The starting design is a 66-residue helical minibinder directed at a HIT family protein from Shewanella.

Target: MTCLFCKINKGTFPCISIYENNHCHVIVDKFKLNKGHLLVISKHHQQSITQLSQKERSQLINTASKVIIAMKEVSQEIKDVHLLINDGPGAYQHIPHVHLHLIPRYQFDLPILITNIFTRYMNPFNYKTNKKIQCWAHQLSHHIKVNSNDETNC

Starting design: MDPKELFLEQAIAKVKDGRKRRLLRILFFAYRKIKRFAKKSEGMERESLDIAAQILYQEMVQLLNQ

The two are predicted to dock like this:
């Protein structure tokens, strides 16, 4: 199996995992554009969202929505979030496995976004993440689990 | 020439406010470098750079419309 996202979903490639359900796996994007840049990855390997079932497509959006709510509750400085799917090579899809980008936006964040791009250029494969990203990921994961427990009561 | 780069170059040249024009030229320079680096990149890195270029383009267009 040569698909990076399949390896991540199987646990055979390192990632910082936030949340997982039967249809989706949410991870930190190692090539982040902004603080809190996440990927919502379909567990079913398909290149295009048009090849997923209706339930799989619905779970992609429902998972993204759940994560956005949790992100804003954990990090109140988040203003808004880009939800973006590159579907197809003409739309700049470079990994042929359905995934949705969640890119948080902050007030006056353009200089930071530009800086992140150019500093990442120096070391794009370094999997050492600072403790702040790992701590934030843990807080977000915990927050999502607490809200899911409310759904399972009774 | 990339149509988006041609549009930006022409639009920025018409900006009357000197501070705004200088900011837009800095952003345009960053945009062009990001696009060049994206062409030499693959996979997740290239996706991030392509998305970054699109975000930066949208920011410049918003600033031009102010």
């Amino acid at each position: 199996m040569t698909c990076l996202f399949c390896k991540i979903n199987k646990g055979t490639f390192p990632c910082i995992s936030i949340y997982e359900n039967n249809h989706c796996h949410v991870i930190v994007d190692k090539f982040k554009l902004n603080k809190g840049h996440l990927l919502v990855i379909s567990k079913h390997h398909q290149q295009s969202i048009t090849q997923l079932s209706q339930k799989e497509r619905s779970q992609l959006i429902n998972t993204a929505s759940k994560v956005i709510i949790a992100m804003k509750e954990v990090s109140q400085e988040i203003k808004d979030v880009h939800l973006l799917i590159n579907d197809g090579p003409g739309a700049y899809q470079h990994i042929p496995h359905v995934h949705l980008h969640l890119i948080p936006r902050y007030q006056f964040d353009l200089p930071i976004l530009i800086t992140n791009i150019f500093t990442r250029y120096m070391n794009p494969f370094n999997y050492k993440t600072n403790k702040k990203i790992q701590c934030w990921a843990h807080q977000l994961s915990h927050h999502i689990k607490v809200n899911s427990n409310d759904e399972t009561n009774c | 020439m990339d149509p988006k780069e041609l549009f930006l170059e022409q639009a920025i040249a018409k900006v009357k406010d000197g501070r705004k024009r200088r900011l837009l030229r800095i952003l345009f320079f960053a945009y062009r470098k990001i696009k060049r680096f994206a062409k030499k990149s693959e996979g997740m890195e290239r996706e991030s750079l392509d998305i970054a270029a699109q975000i930066l383009y949208q920011e410049m267009v918003q600033l031009l419309n102010q």

The binder's second helix lies against a hydrophobic, helical stretch of the target, from L110 to Y121. Its third helix runs past the target's F31 and L33 and reaches the histidines H94, H99 and H101. Every structure and outcome here is computed, and none is measured in an assay.

Each variant is compared with the template, the best design so far. Mutated residues are always the binder's, and the residues they contact are the target's.

## Variant 1

Q: L27 touches L110, and M44 lies among L4, F5, F31 and I95. Does L27Y with M44L gain or lose predicted affinity?

A: It gains, and becomes the template. Y27 reaches I114 as well as L110, while L44 settles against D29, F31, L39 and I95. Wider coverage by the ring or a snugger fit of leucine could be responsible.

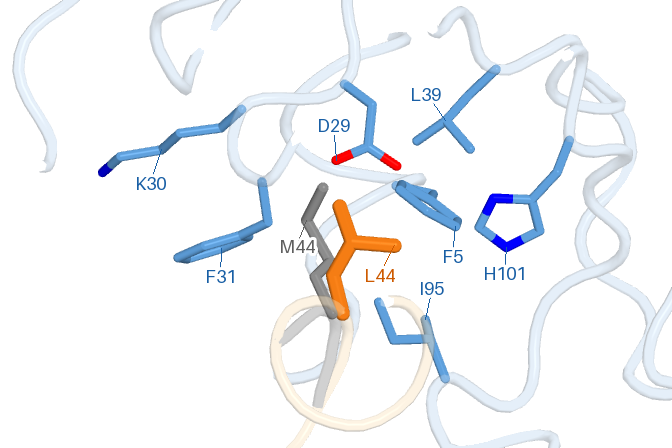
M44L near target F31, L39 and I95, with the old side chain gray, the new one orange and target residues blue. Each close-up shows one of several predicted models, with close polar atoms joined by dashes; the text follows the consensus of the predictions, so the two can differ.

## Variant 2

Q: S48 hydrogen-bonds to the F31 backbone, and I51 touches L33, L84, H101 and I103. True or false: S48L with I51V costs predicted binding.

A: True, and heavily. L48 gives up the hydrogen bond and puts a nonpolar group beside D29, while the shorter V51 no longer reaches H101 or I103. Either could hurt.

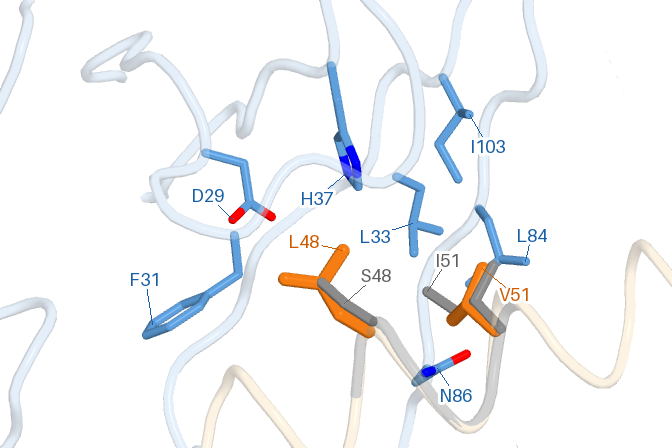
I51V and S48L near target D29, F31, L33 and L84.

## Variant 3

Q: E47 hydrogen-bonds to H99, H101 and the backbone of H94 and I95, and L49 touches Y121. What does E47Y with L49A do to predicted affinity?

A: It lowers it sharply. The binder cannot be placed reliably, so its new contacts are unknown. A bulky tyrosine probably cannot reproduce the carboxylate's hydrogen bonds, though L49A may contribute.

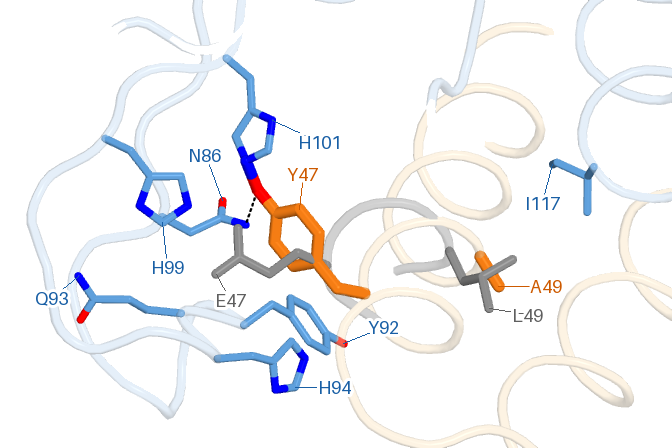
E47Y and L49A near target H94, H99, H101 and I117.

## Variant 4

Q: A30 faces I114 and F118, and I51 sits against L33, L84, H101 and I103. Is A30L with I51L expected to gain or lose affinity?

A: It loses a great deal. L30 has the same neighbors, and L51 loses I103. Crowding at 30 or a poorer shape at 51 is plausible, but the contacts change too little to explain so large a drop.

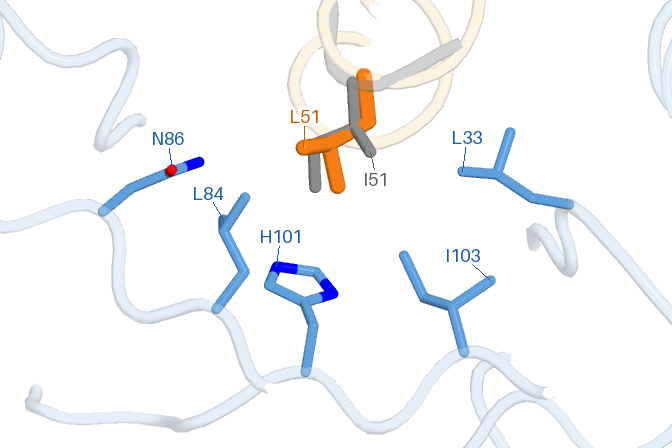
I51L near target L33, L84, H101 and I103.

## Variant 5

Q: F37 rests against I117, F118 and Y121, and L49 also meets Y121. True or false: F37Q with L49D weakens modelled binding.

A: False; binding is retained, and the template stays. Q37 only grazes the target, but D49 and the binder's E45 form salt bridges with R120. These may compensate for the lost hydrophobic contact.

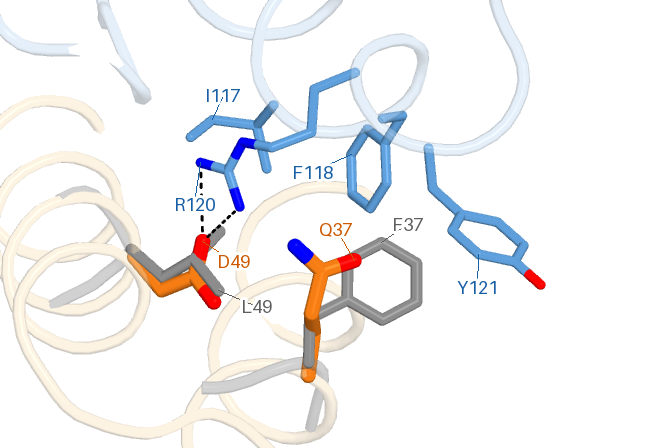
F37Q and L49D near target I117, F118, R120 and Y121.

## Variant 6

Q: A11 and A13, in the first helix, make no lasting target contact. How does A11G with A13P affect computed affinity?

A: It leaves it about unchanged, and neither mutation is kept. Both positions remain off the interface. Glycine and proline usually destabilize helices, so this result is no assurance about folding.

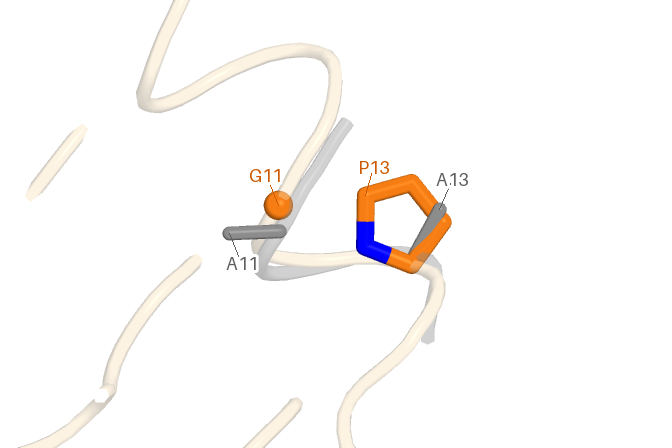
A11G and A13P, with no target residue close enough to draw.

## Variant 7

Q: A30 touches I114 and F118, and L44 touches D29, F31, L39 and I95. Does predicted affinity rise or fall with A30I and L44F?

A: It falls steeply. I30 keeps its partners and F44 extends to L4 and F5, but the binder's Y27 loses I114 and its K33 loses F118. As in variant 4, extra bulk at 30 may wedge the helices apart, although neither variant tests it alone.

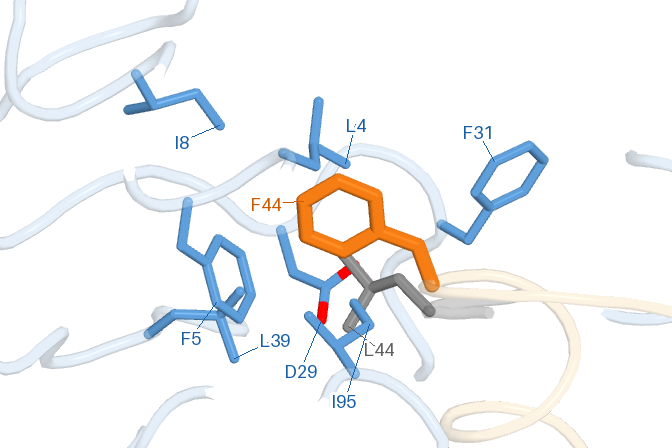
L44F near target L4, F5, F31, L39 and I95.

## Variant 8

Q: L49 touches Y121, while E59 forms a salt bridge with R105 and leans on L110. True or false: L49I with E59M sacrifices predicted binding.

A: True, binding is lost. I49 shifts to I117, and M59 keeps L110 but cannot pair with R105. Since position 49 accepts aspartate in variant 5, the missing salt bridge is the likelier cause.

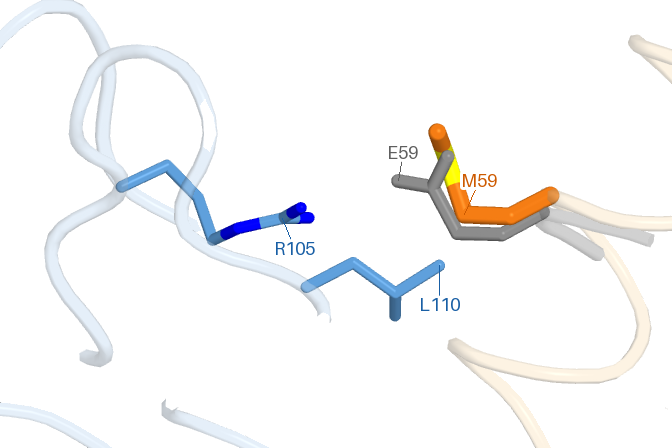
E59M near target R105 and L110.

## Variant 9

Q: E47 bonds with the histidine cluster, and E59 pairs with R105. What is the expected effect of E47P with E59K on affinity?

A: It lowers it greatly, and no dependable binding arrangement emerges. Proline cannot make glutamate's side-chain hydrogen bonds and may distort the helix, while lysine would bring positive charge toward R105. Both are plausible causes.

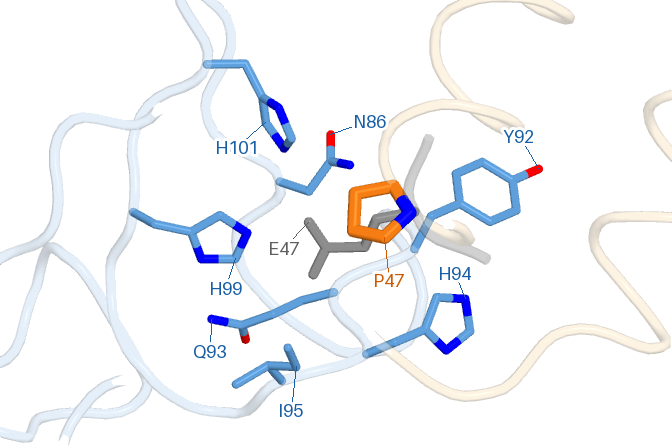
E47P near target H94, H99 and H101.

## Variant 10

Q: Q10 is off the interface, S48 bonds to the F31 backbone, and D50 touches Y92 and bonds to H94. Do Q10E, S48N and D50Q together gain or lose modelled affinity?

A: They gain, and all three enter the template. N48 keeps the backbone hydrogen bond and adds one to D29, Q50 preserves its contacts, and E10 makes none. The binder's E47 also trades its bond to I95 for one to N86. Asparagine's amide appears to suit this polar spot, though its share of the gain is uncertain.

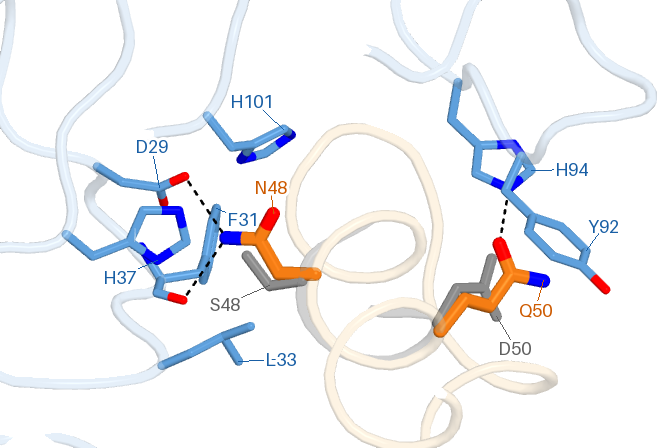
S48N and D50Q near target D29, F31, Y92 and H94.

## Variant 11

Q: Y27 covers L110 and I114, and K33 lies along F118. True or false: Y27T with K33R reduces computed binding.

A: False; binding holds about level, and the template stays. T27 and R33 keep the same partners, and the binder's L23 reaches L110. An aromatic ring therefore seems dispensable at 27.

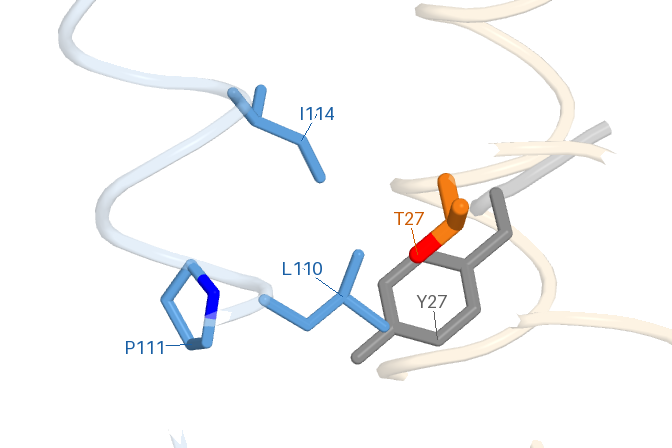
Y27T near target L110, P111 and I114.

## Variant 12

Q: L44 sits among D29, F31, L39 and I95, and E59 pairs with R105. What does L44I with E59D do to predicted affinity?

A: It changes little, and the variant is set aside. I44 moves toward F5 and H99 while keeping I95, and D59 still pairs with R105. Keeping each side chain's chemical character apparently suffices.

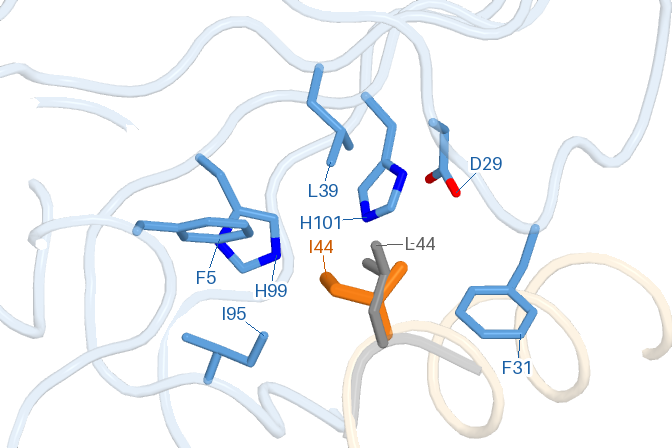
L44I near target F5, F31, I95 and H99.

## Variant 13

Q: I26 has no consistent target contact, and E59 meets R105 and L110. Is affinity expected to rise or fall with I26F and E59D?

A: It rises, giving a new template. F26 reaches I114, and D59 keeps its salt bridge despite lying near the like-charged D109. E59D also appears in the neutral variant 12, which points to the new ring's hydrophobic contact as the source of the gain, without proving it.

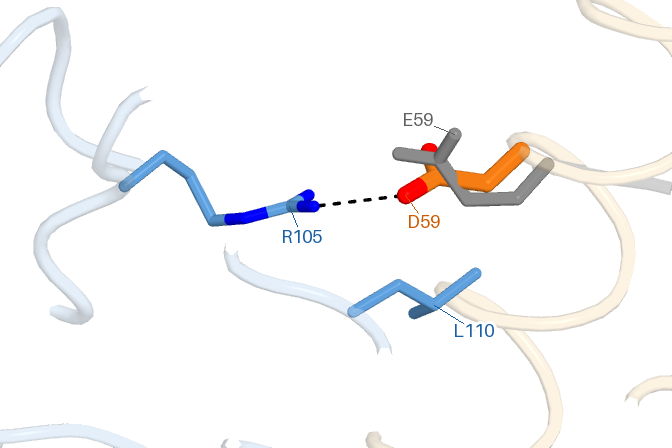
E59D near target R105 and L110.

## Variant 14

Q: K39 is off the interface, R46 touches H94, and Q54 just brushes Y92. True or false: combining K39N, R46K and Q54M costs predicted binding.

A: False; binding is about the same, and the template stays. N39 makes no contact, K46 keeps H94, and M54 rests more fully on Y92. That extra contact brings no evident net benefit.

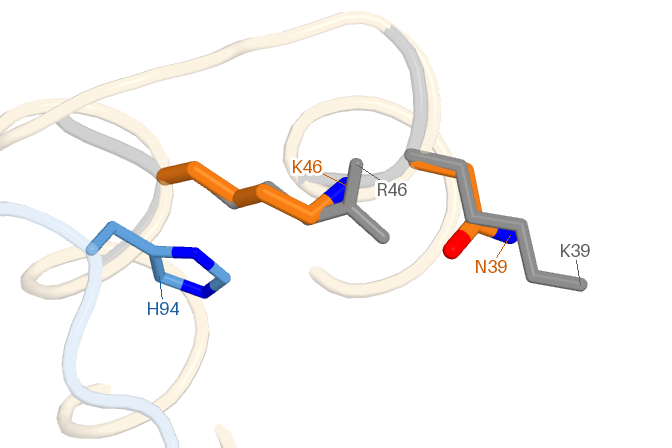
R46K and K39N, with target H94.

## Variant 15

Q: Y27 spans L110 and I114, and A52 faces L33. How does Y27D with A52V alter modelled affinity?

A: It lowers it markedly. D27 hardly reaches its former partners, while V52 touches I117 as well as L33. Threonine's success in holding those partners in variant 11 suggests that charge suits this hydrophobic patch poorly, but valine may also crowd position 52.

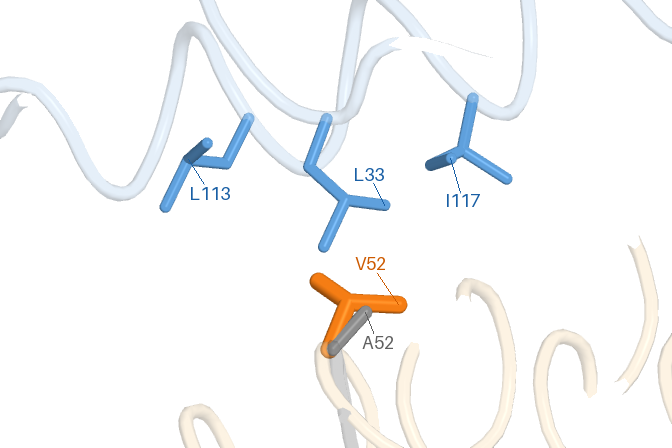
A52V near target L33, L113 and I117.

## Variant 16

Q: R46 touches H94, and L64 makes no regular target contact. Does R46K with L64I gain or lose computed affinity?

A: Neither; affinity is conserved, and so is the template. K46 stays against H94, and I64 remains off the interface. Either long, basic side chain seems adequate at 46.

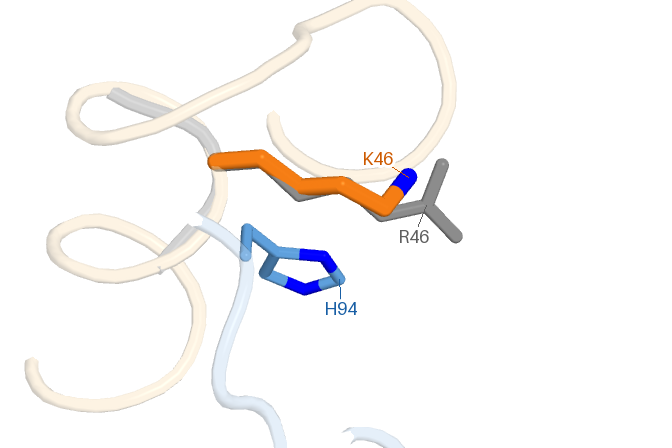
R46K beside target H94.

## Variant 17

Q: R25 and L63 lie outside the interface, and R46 meets H94. True or false: R25E, R46K and L63M together weaken predicted binding.

A: False; binding is retained, with no change of template. K46 again touches H94, while E25 and M63 find no partner. The charge reversal probably passes because position 25 does not engage the target.

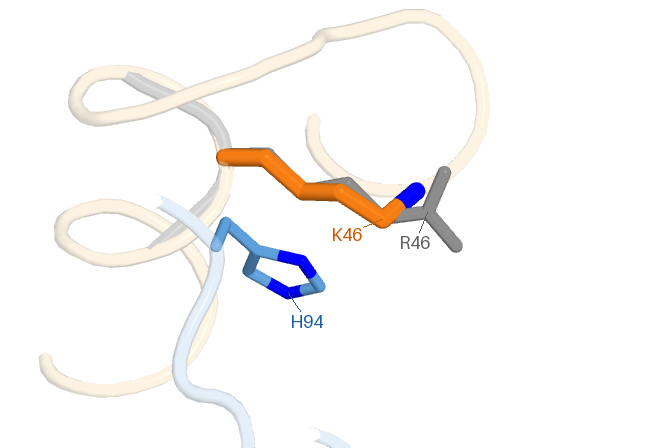
R46K next to target H94.

## Variant 18

Q: F26 touches I114, I34 touches I117 and F118, and A52 touches L33. What do F26E, I34Y and A52L do to expected affinity?

A: They lower it severely. E26 nearly loses I114, Y34 leaves F118 and hydrogen-bonds to the backbone around L113 to I117, and L52 extends to L113 and N116. The binder's Y27, F37 and L56 each lose a hydrophobic partner. Added bulk may disturb the fit more than the new bonds can repay, and charge at 26 may add to the cost.

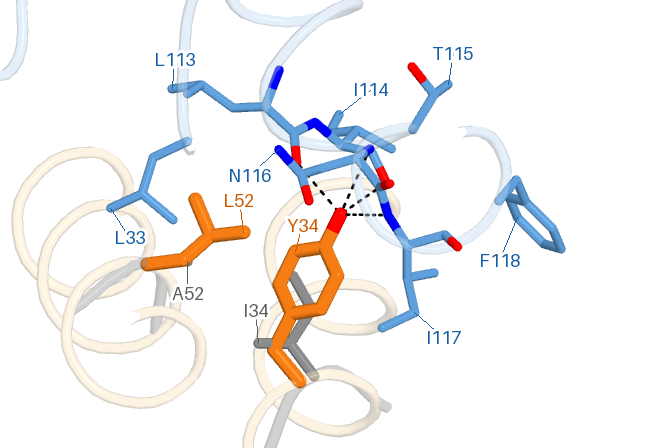
I34Y and A52L near target L33, L113, I114, I117 and F118.

## Variant 19

Q: Neither D2, near the N-terminus, nor Y57, in the third helix, keeps contact with the target. Does D2T with Y57F gain or lose predicted affinity?

A: Neither; affinity is conserved, and the template stands. T2 and F57 also stay off the interface, which likely explains the result.

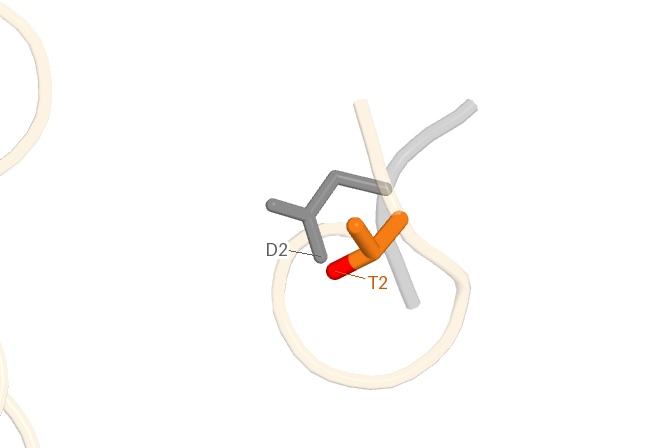
D2T, with no target residue near enough to draw.

## The final design

The best design is variant 13, carrying Q10E, I26F, L27Y, M44L, S48N, D50Q and E59D. It is predicted to bind far better than the start, with a confidently modelled interface.

Final design: MDPKELFLEEAIAKVKDGRKRRLLRFYFFAYRKIKRFAKKSEGLERENLQIAAQILYQDMVQLLNQ

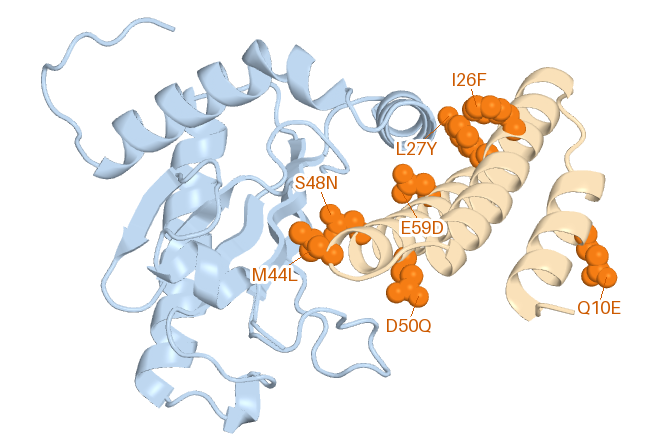
The final complex, with the target pale blue, the binder pale orange and side chains that differ from the start as orange spheres.

## What the target wants

Mutations always come in groups here, so each preference is an inference. Along the binder's third helix, the predictions favor glutamate at 47 for the target's N86, H94, H99 and H101, and asparagine at 48 for its D29 and F31 backbone. They also favor leucine or isoleucine at 44, isoleucine at 51 against the target's L33 and L84, and an acidic residue at 59 opposite its R105.

On the target's L110 to F118 helix, the predictions favor largely nonpolar cover from binder positions 26, 27 and 34, with phenylalanine at 26. Binder positions 37, 46 and 49 look more forgiving, as do those outside the interface.

The predictions argue against replacing the binder's E47, removing the negative charge at 59, placing acids at 26 or 27, or enlarging the alanines at 30 and 52, where a small side chain probably lets the two proteins sit close together.